# Fitting a nanobody to a DUF2442 protein

The target is a bacterial DUF2442 domain-containing protein: MVEVNKAKYLGDYVINLSFNNGRSGNVNLEESLFNDKRAAFAVLRDKSEFSKFKVEHSTLVWGDEFELAAEYLFFLAFKDDPELQDQFKAWGYVA

The starting binder is a 121-residue nanobody: EVQLVESGGGTVQPGGSLRLSCEVSGTSFNFNNAGWDRQAPGKQRELVATISIFGGIKYADSVKGRFAISRDKDKNTVYLEMNNLKPEDTAVYYCDVRHFLRIRSGPSRSWGQGTQVTVSS

Co-folded model of the target and the binder:
């Protein structure tokens, strides 16, 4: 099971994430936030609000309002890592 | 908000084919998984097929080799091609999207209203 251990804000919509497999990677969430047109999430496009994330229950959250799935964050961080492609196939993330 | 509109259901004879469509608005498949469930009369809802935003596909054992899930990213639409249909495939078919970015007090999935598929001789 994928778990987020630590998160560090790098500015803009970029977060450095440490995972329970001992790896760290950067995710850029700009496309995620701007492609989701649900009005409730517009607040996260404000960088001052975006930067208020925390790690709770082994994933990223914003207060009691929003969360991102840890497996999605893990894929974004490592999608181009050749060492993990077999694992992504086993999870059904890639063909 | 997220809206899912299914179409393509109908009545066919055993061995026939149908193609279901689900047009999704208010979100993008690049950030969500999509799938099809079905519910036959008097039965519980069951998973039929899923497609991840990364291209991974899974099927229920009962439909493998007969059904094919696909998507069109430009039209934000997911499809279910159903071939060699059997009477036991008769059900209401529901499209769904699983959200990676979620409202914590809200549902993790959004569903359409469903489309009826009837296979009868």
């Amino acid at each position: 099971m994928v778990e987020v251990n630590k998160a560090k804000y790098l500015g803009d919509y970029v977060i450095n994430l440490s995972f329970n497999n001992g790896r760290s990677g950067n995710v850029n969430l700009e496309e995620s936030l701007f492609n989701d047109k649900r009005a409730a999430f517009a607040v996260l496009r404000d960088k001052s609000e975006f930067s208020k994330f925390k790690v709770e229950h082994s994933t990223l959250v914003w207060g009691d309002e929003f969360e991102l799935a840890a497996e999605y964050l893990f894929f974004l961080a490592f999608k181009d890592d050749p060492e993990l492609q077999d694992q992504f196939k086993a999870w059904g993330y890639v063909a | 908000e997220v809206q899912l509109v299914e179409s393509g259901g109908g009545t066919v004879q055993p061995g026939g084919s149908l193609r279901l469509s689900c047009e999704v608005s208010g979100t993008s498949f690049n950030f969500n998984n999509a799938g099809w469930d079905r519910q036959a009369p008097g039965k519980q809802r069951e998973l039929v097929a899923t497609i991840s935003i990364f291209g991974g596909i899974k099927y229920a054992d009962s439909v493998k080799g007969r059904f094919a899930i696909s998507r069109d990213k430009d039209k934000n639409t997911v499809y279910l091609e159903m071939n060699n249909l059997k009477p036991e495939d008769t059900a209401v078919y529901y499209c769904d999207v699983r959200h990676f970015l979620r409202i914590r007090s809200g549902p993790s999935r959004s569903w359409g209203q469903g489309t009826q598929v009837t296979v009868s001789s």

The binder's CDR3 loop runs along the target strand around E67 and reaches target R38, F41 and Y72. CDR1 rests against the target helix bearing E31 and N35, while CDR2 meets the target's aromatic Y72, F75 and Y93.

All structures and binding outcomes here come from computation, not experiment. Residues are numbered sequentially along each chain, without an antibody numbering scheme. Each variant is built from and compared with the parent sequence, meaning the best design so far.

## 1. T27N and F100V

How does the T27N/F100V variant compare with the parent sequence? Its predicted affinity is a close match, so the parent stays.

Binder position 27 in CDR1 remains at the fringe of the site. In CDR3, valine keeps phenylalanine's backbone hydrogen bond to target A69 and its packing against target Y72, suggesting that neither contact needs a ring.

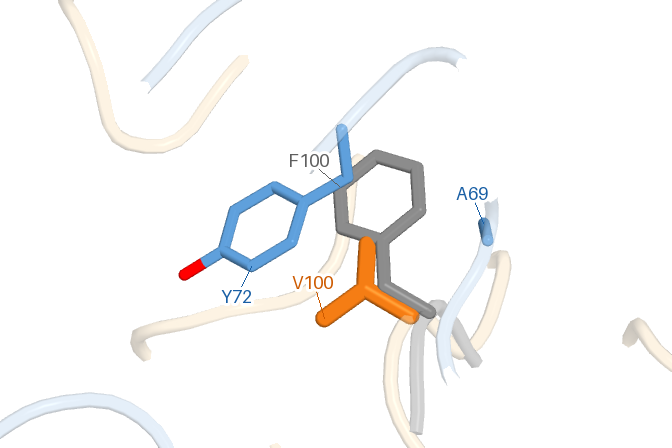
F100V beside target A69 and Y72, with the old side chain in gray, the new one in orange and target residues in blue. In every panel, a dashed line is a polar contact in that particular model; the discussion ignores those that don't recur across predictions.

## 2. F54K

True or false: F54K would outperform the parent sequence? False, it is predicted to bind far worse.

Binder F54 in CDR2 lies against target Y72, F75 and Y93. With lysine, the binder cannot be placed reliably, perhaps because a charged tip suits this aromatic patch poorly.

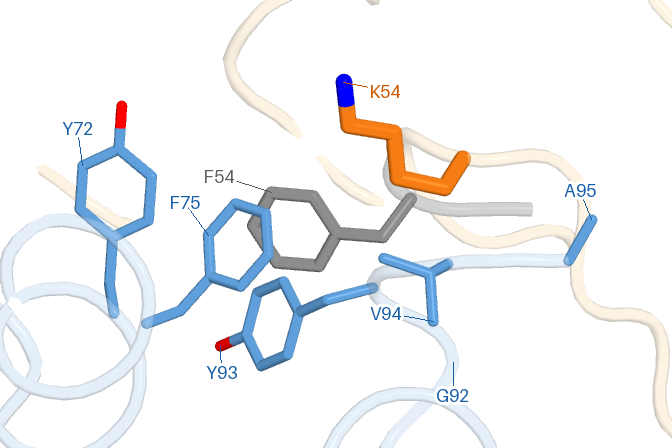
F54K with target residues including Y72, F75 and Y93.

## 3. F100N

Keep or toss F100N? Keep: predicted binding improves, and this variant becomes the parent sequence.

Asparagine preserves the backbone bond to target A69 and the contact with target Y72. Nearby, binder L101 gains target S32 and L33, and binder R102 gains target A69, although binder R104 leaves target V61. Asparagine may help the loop settle. Smaller size alone seems insufficient, since valine brought no gain alongside T27N.

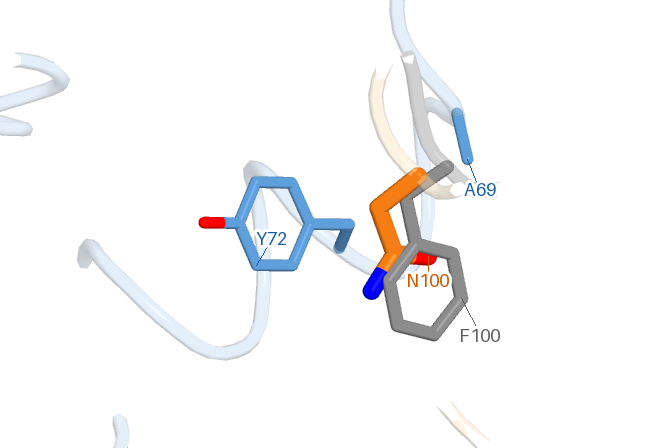
F100N with target A69 and Y72.

## 4. F31W

Would F31W boost affinity for the target? No, predicted affinity goes down.

Either ring at this CDR1 position rests on target E31, S32 and N35, but binder L101 now loses target S32 and L33. The bulkier tryptophan may disturb how CDR3 meets the same helix.

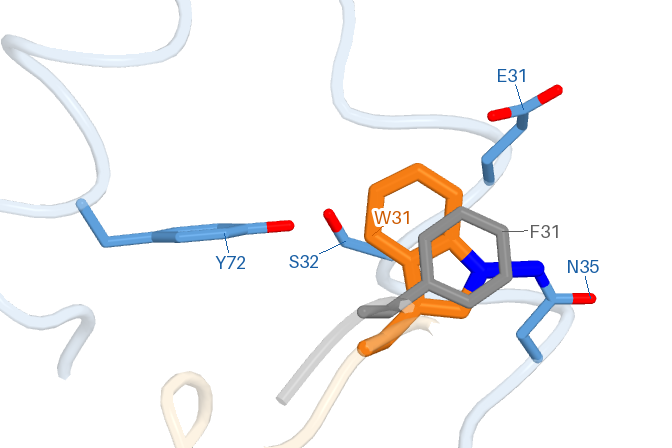
F31W with target E31, S32, N35 and Y72.

## 5. F31W and P107W

Is pairing F31W with P107W good or bad news? Bad news: modelled binding suffers greatly.

In the parent sequence, F31 leans on the target helix and P107 in CDR3 grazes target R38. The variant yields no dependable bound structure. F31W alone costs less, which suggests that P107W adds harm, possibly by removing proline's restraint on the loop.

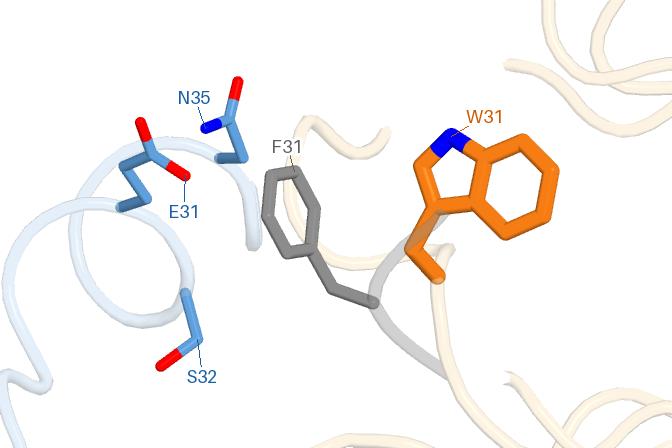
F31W with target E31, S32 and N35, the variant laid onto the earlier design's pose.

## 6. R104S

How does R104S measure up to the parent sequence? It falls far short in predicted affinity.

Binder R104 in CDR3 forms a salt bridge with target E67, hydrogen bonds to target H57 and the backbone of G63 and E65, and lies along target D64 to F66. Serine is probably too short to cover this stretch, and the binder's placement becomes uncertain.

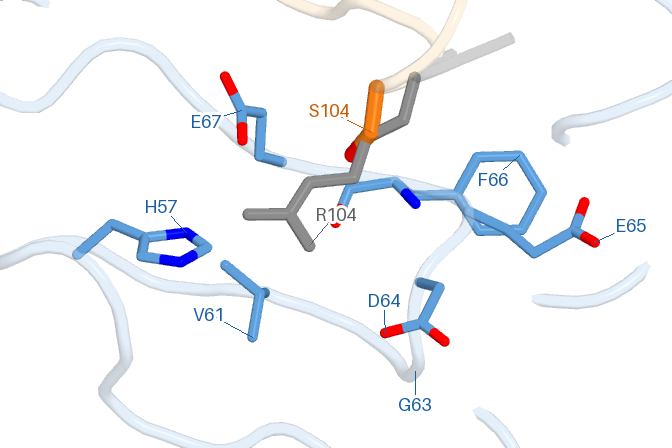
R104S with target H57, V61 and G63 through E67.

## 7. F54I

True or false: F54I would bind better than the parent sequence? False, it is expected to underperform.

In the current parent, F54 contacts target F75. Isoleucine keeps that contact and adds target Y93 and V94, but binder G56 loses its backbone hydrogen bond to target Y93. Branching close to the backbone may shift CDR2 at a cost the extra packing cannot repay.

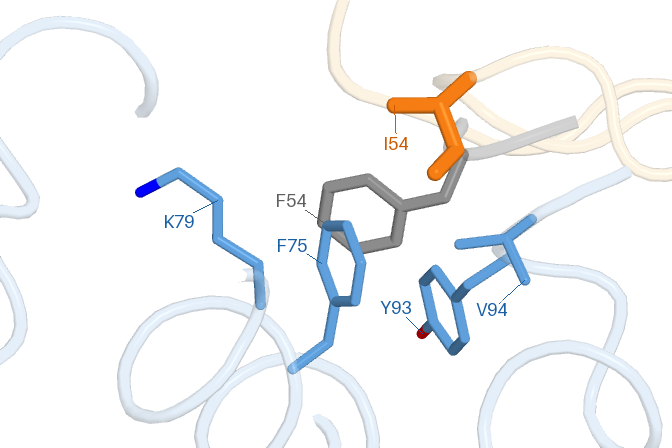
F54I with target F75, K79, Y93 and V94.

## 8. L101W

Is L101W one to keep or toss? Keep: predicted binding improves greatly, and the substitution joins the parent sequence.

Binder L101 in CDR3 sits among target S32, L33, F41 and L68. Tryptophan retains these contacts and the backbone bond to target R38, reaches target L29 and W62, and hydrogen bonds to target S32. Its large ring system appears to fill a mostly hydrophobic pocket while satisfying a polar group.

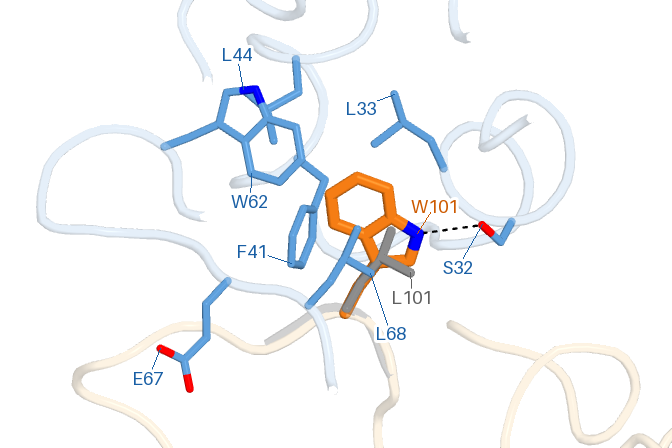
L101W with target residues including S32, L33, F41, W62 and L68.

## 9. I103H

True or false: I103H would raise affinity? False, computed affinity drops.

Binder I103 in CDR3 nestles against target R38, F41 and F66, whereas histidine keeps only F66. A polar ring seems a poorer match for this largely greasy surface.

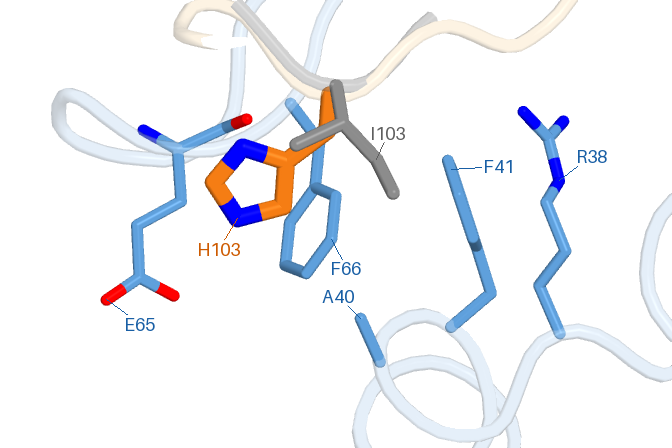
I103H with target residues including R38, F41 and F66.

## 10. R104L

Is R104L good or bad news for binding? The prediction is neutral, so the parent sequence keeps arginine.

Leucine gives up salt bridges to target E56 and E67 but keeps the backbone bond to target E65 and lies along target D64 to E67. Binder R102 picks up a salt bridge to target E67. Given the serine result, a side chain large enough to pack seems more important here than charge.

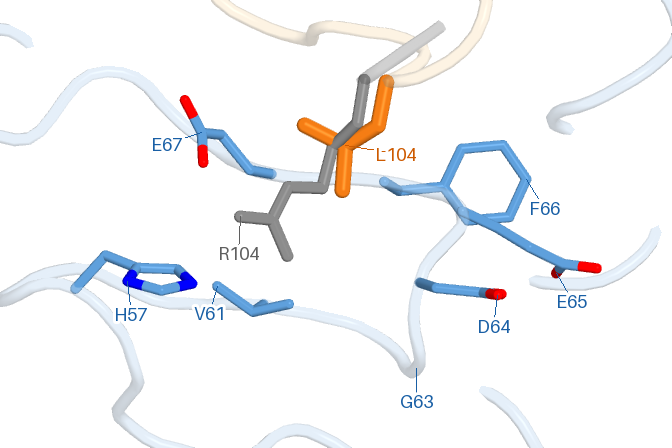
R104L with target H57, V61 and G63 through E67.

## 11. K58N and R104L

How does K58N with R104L compare with the parent sequence? Predicted affinity is about the same, and neither substitution is carried forward.

Leucine repeats its contacts from the previous variant. In CDR2, binder K58 skims target A90, W91 and G92, while asparagine skims only G92, apparently with little consequence.

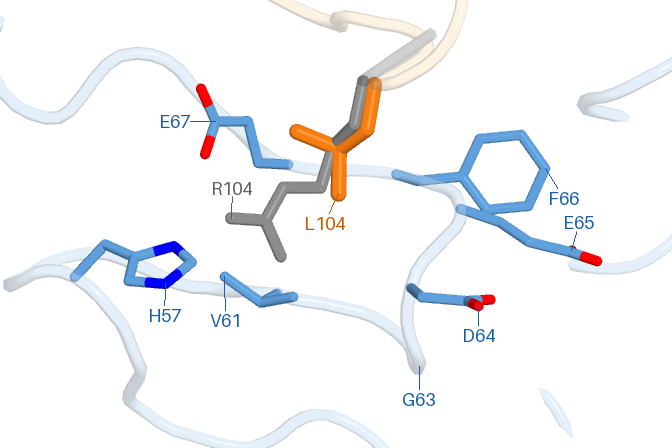
R104L in the double variant, with target H57, V61 and G63 through E67.

## 12. F54M

True or false: F54M would outperform the parent sequence? False, they roughly tie in predicted binding, and F54 stays.

Methionine holds target F75 and Y93 but loses Y72, while binder I53 gains target F75. A flexible, unbranched hydrophobic chain may replace the ring in a way that charged lysine and branched isoleucine cannot.

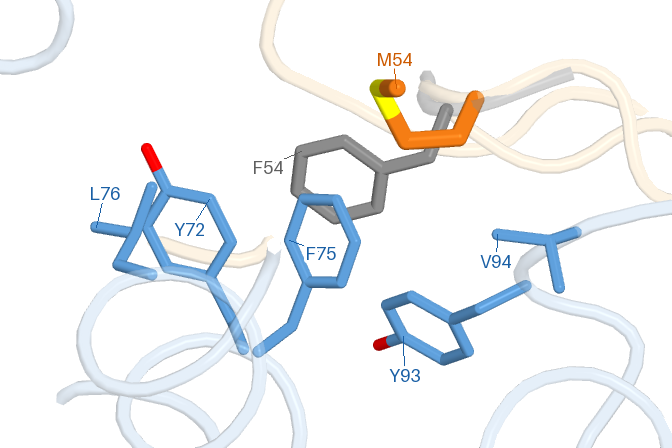
F54M with target residues including Y72, F75 and Y93.

## 13. S28V

Keep or toss S28V? Toss: modelled binding worsens.

Binder S28 in CDR1 only brushes target N35, whereas valine presses against it. The contacts do not explain the decline, though a nonpolar group may be unwelcome on this polar rim.

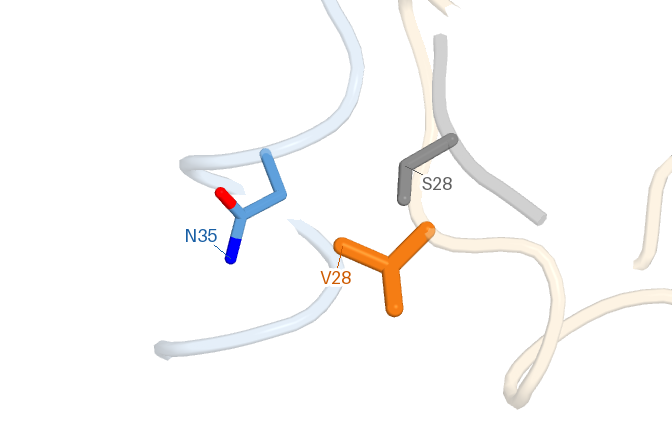
S28V with target N35.

## 14. T27Y

Would T27Y boost affinity? No, predicted affinity falls.

Binder T27 lightly touches target N35 and D36. Tyrosine reaches target R38 instead, and neighboring binder G26 loses its backbone hydrogen bond to target K37. Accommodating the ring may pull CDR1 out of position.

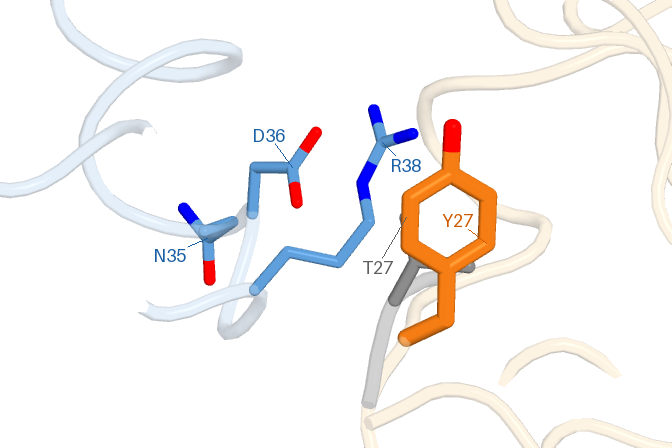
T27Y with target N35, D36 and R38.

## 15. T27S and I57V

Are T27S and I57V together good or bad news? Bad news: predicted binding suffers.

Both binder positions stay peripheral, 27 near target N35 and 57, in CDR2, near target G92. The bond between binder G26 and target K37 disappears again. That loss may matter, but neither substitution can be blamed individually.

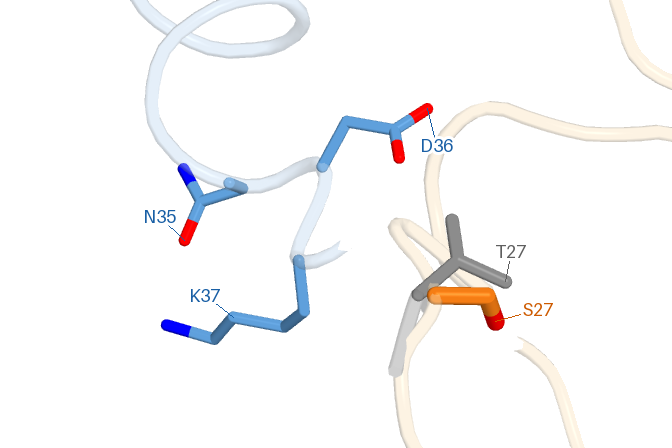
T27S with target N35, D36 and K37.

## 16. S52Y

Where does S52Y stand against the parent sequence? It closely matches the parent's predicted affinity and is not adopted.

Binder S52 in CDR2 touches target Y93 and hydrogen bonds to its backbone. Tyrosine exchanges that bond for added packing against target G92, apparently an even trade.

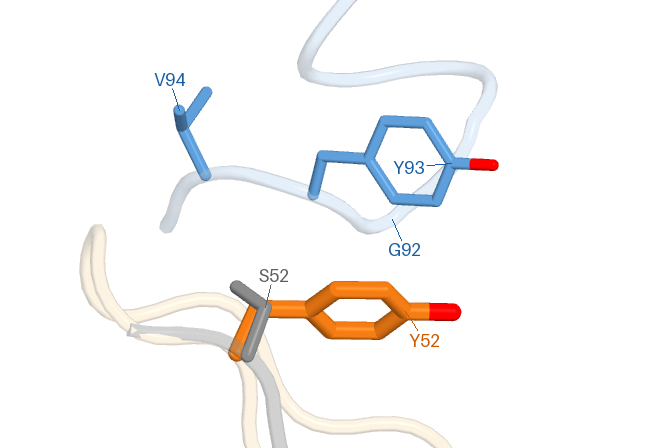
S52Y with target G92, Y93 and V94.

## 17. W101Y

True or false: W101Y would beat the parent sequence? False, it is predicted to bind far worse.

Tyrosine still hydrogen bonds to target S32, adds a bond to the backbone of target L29 and touches target Y72. However, it loses tryptophan's packing against target L29 and W62. Filling the pocket seems to count for more than an added polar bond.

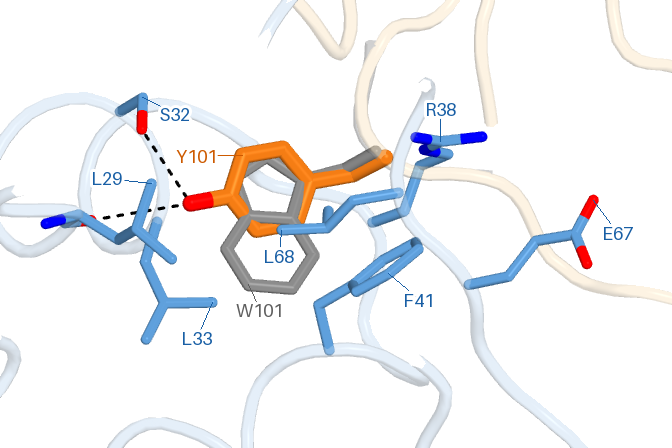
W101Y with target residues including L29, S32, L33, F41 and L68.

## 18. G55I

Should G55I be kept or tossed? Tossed: computed binding worsens sharply.

Binder G55 in CDR2 grazes target Y93, V94 and A95. Isoleucine finds no stable contact, the binder shifts, and its F31 loses target E31, S32 and N35. The loop may depend on glycine's small size or backbone freedom.

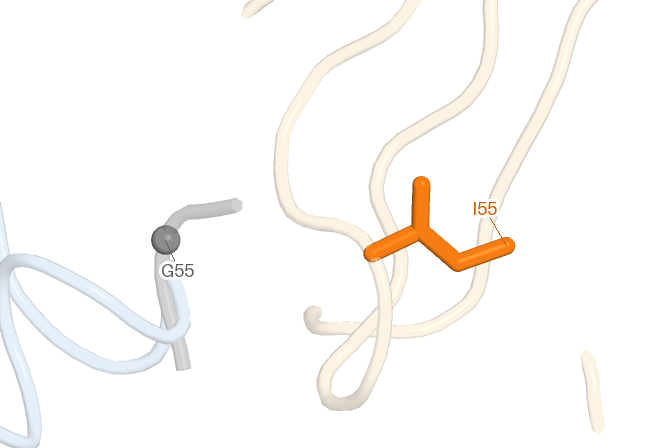
G55I, with the old binder laid onto the new pose and no target residue close enough to draw.

## 19. I57T and G106E

True or false: I57T with G106E would boost affinity? True, predicted affinity goes up, and both are carried forward.

Binder position 57 still only brushes target G92, and position 106 in CDR3 has no lasting target contact before or after. Binder W101 gains target L44, but that also happens in variants that do not improve. The contacts leave the gain unexplained, and neither substitution can be credited alone.

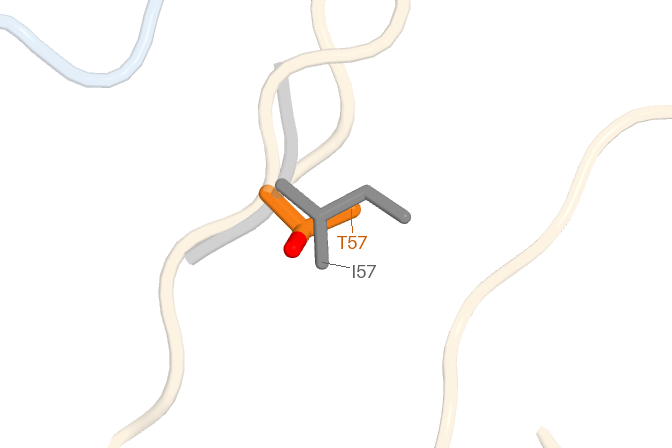
I57T, with no target residue close enough to draw.

## The resulting design

The best design carries I57T, F100N, L101W and G106E: EVQLVESGGGTVQPGGSLRLSCEVSGTSFNFNNAGWDRQAPGKQRELVATISIFGGTKYADSVKGRFAISRDKDKNTVYLEMNNLKPEDTAVYYCDVRHNWRIRSEPSRSWGQGTQVTVSS

Its interface is modelled with confidence, and it is predicted to bind far better than the starting nanobody.

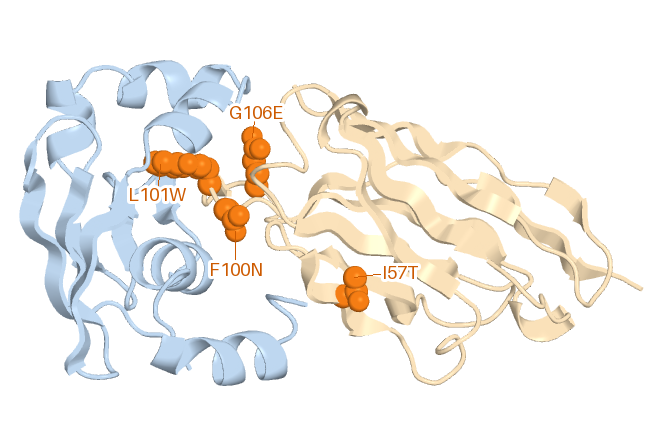
The final complex, with the target in pale blue, the binder in pale orange and side chains that differ from the start as orange spheres.

## What this target wants from a binder

The predictions favor a CDR3 whose backbone at positions 100, 102 and 104 pairs with target A69, E67 and E65. Its anchor is binder W101, which suits the pocket lined by target L29, L33, F41, W62 and L68 far better than leucine or tyrosine. Around that anchor, they favor asparagine at 100, hydrophobic isoleucine at 103, and enough side chain at 104 to lie along the target strand, whether arginine or leucine.

In CDR2, the predictions favor phenylalanine or methionine at 54 against target F75 and Y93, followed by glycine at 55. In CDR1, they favor keeping T27, S28 and F31, along with the backbone bond from binder G26 to target K37.

The binder choices to avoid, on these predictions, are added bulk at 27, 28, 31 or 55, lysine or isoleucine at 54, histidine at 103 and serine at 104. New side-chain contacts also deserve caution when they cost a hydrogen bond between the two backbones.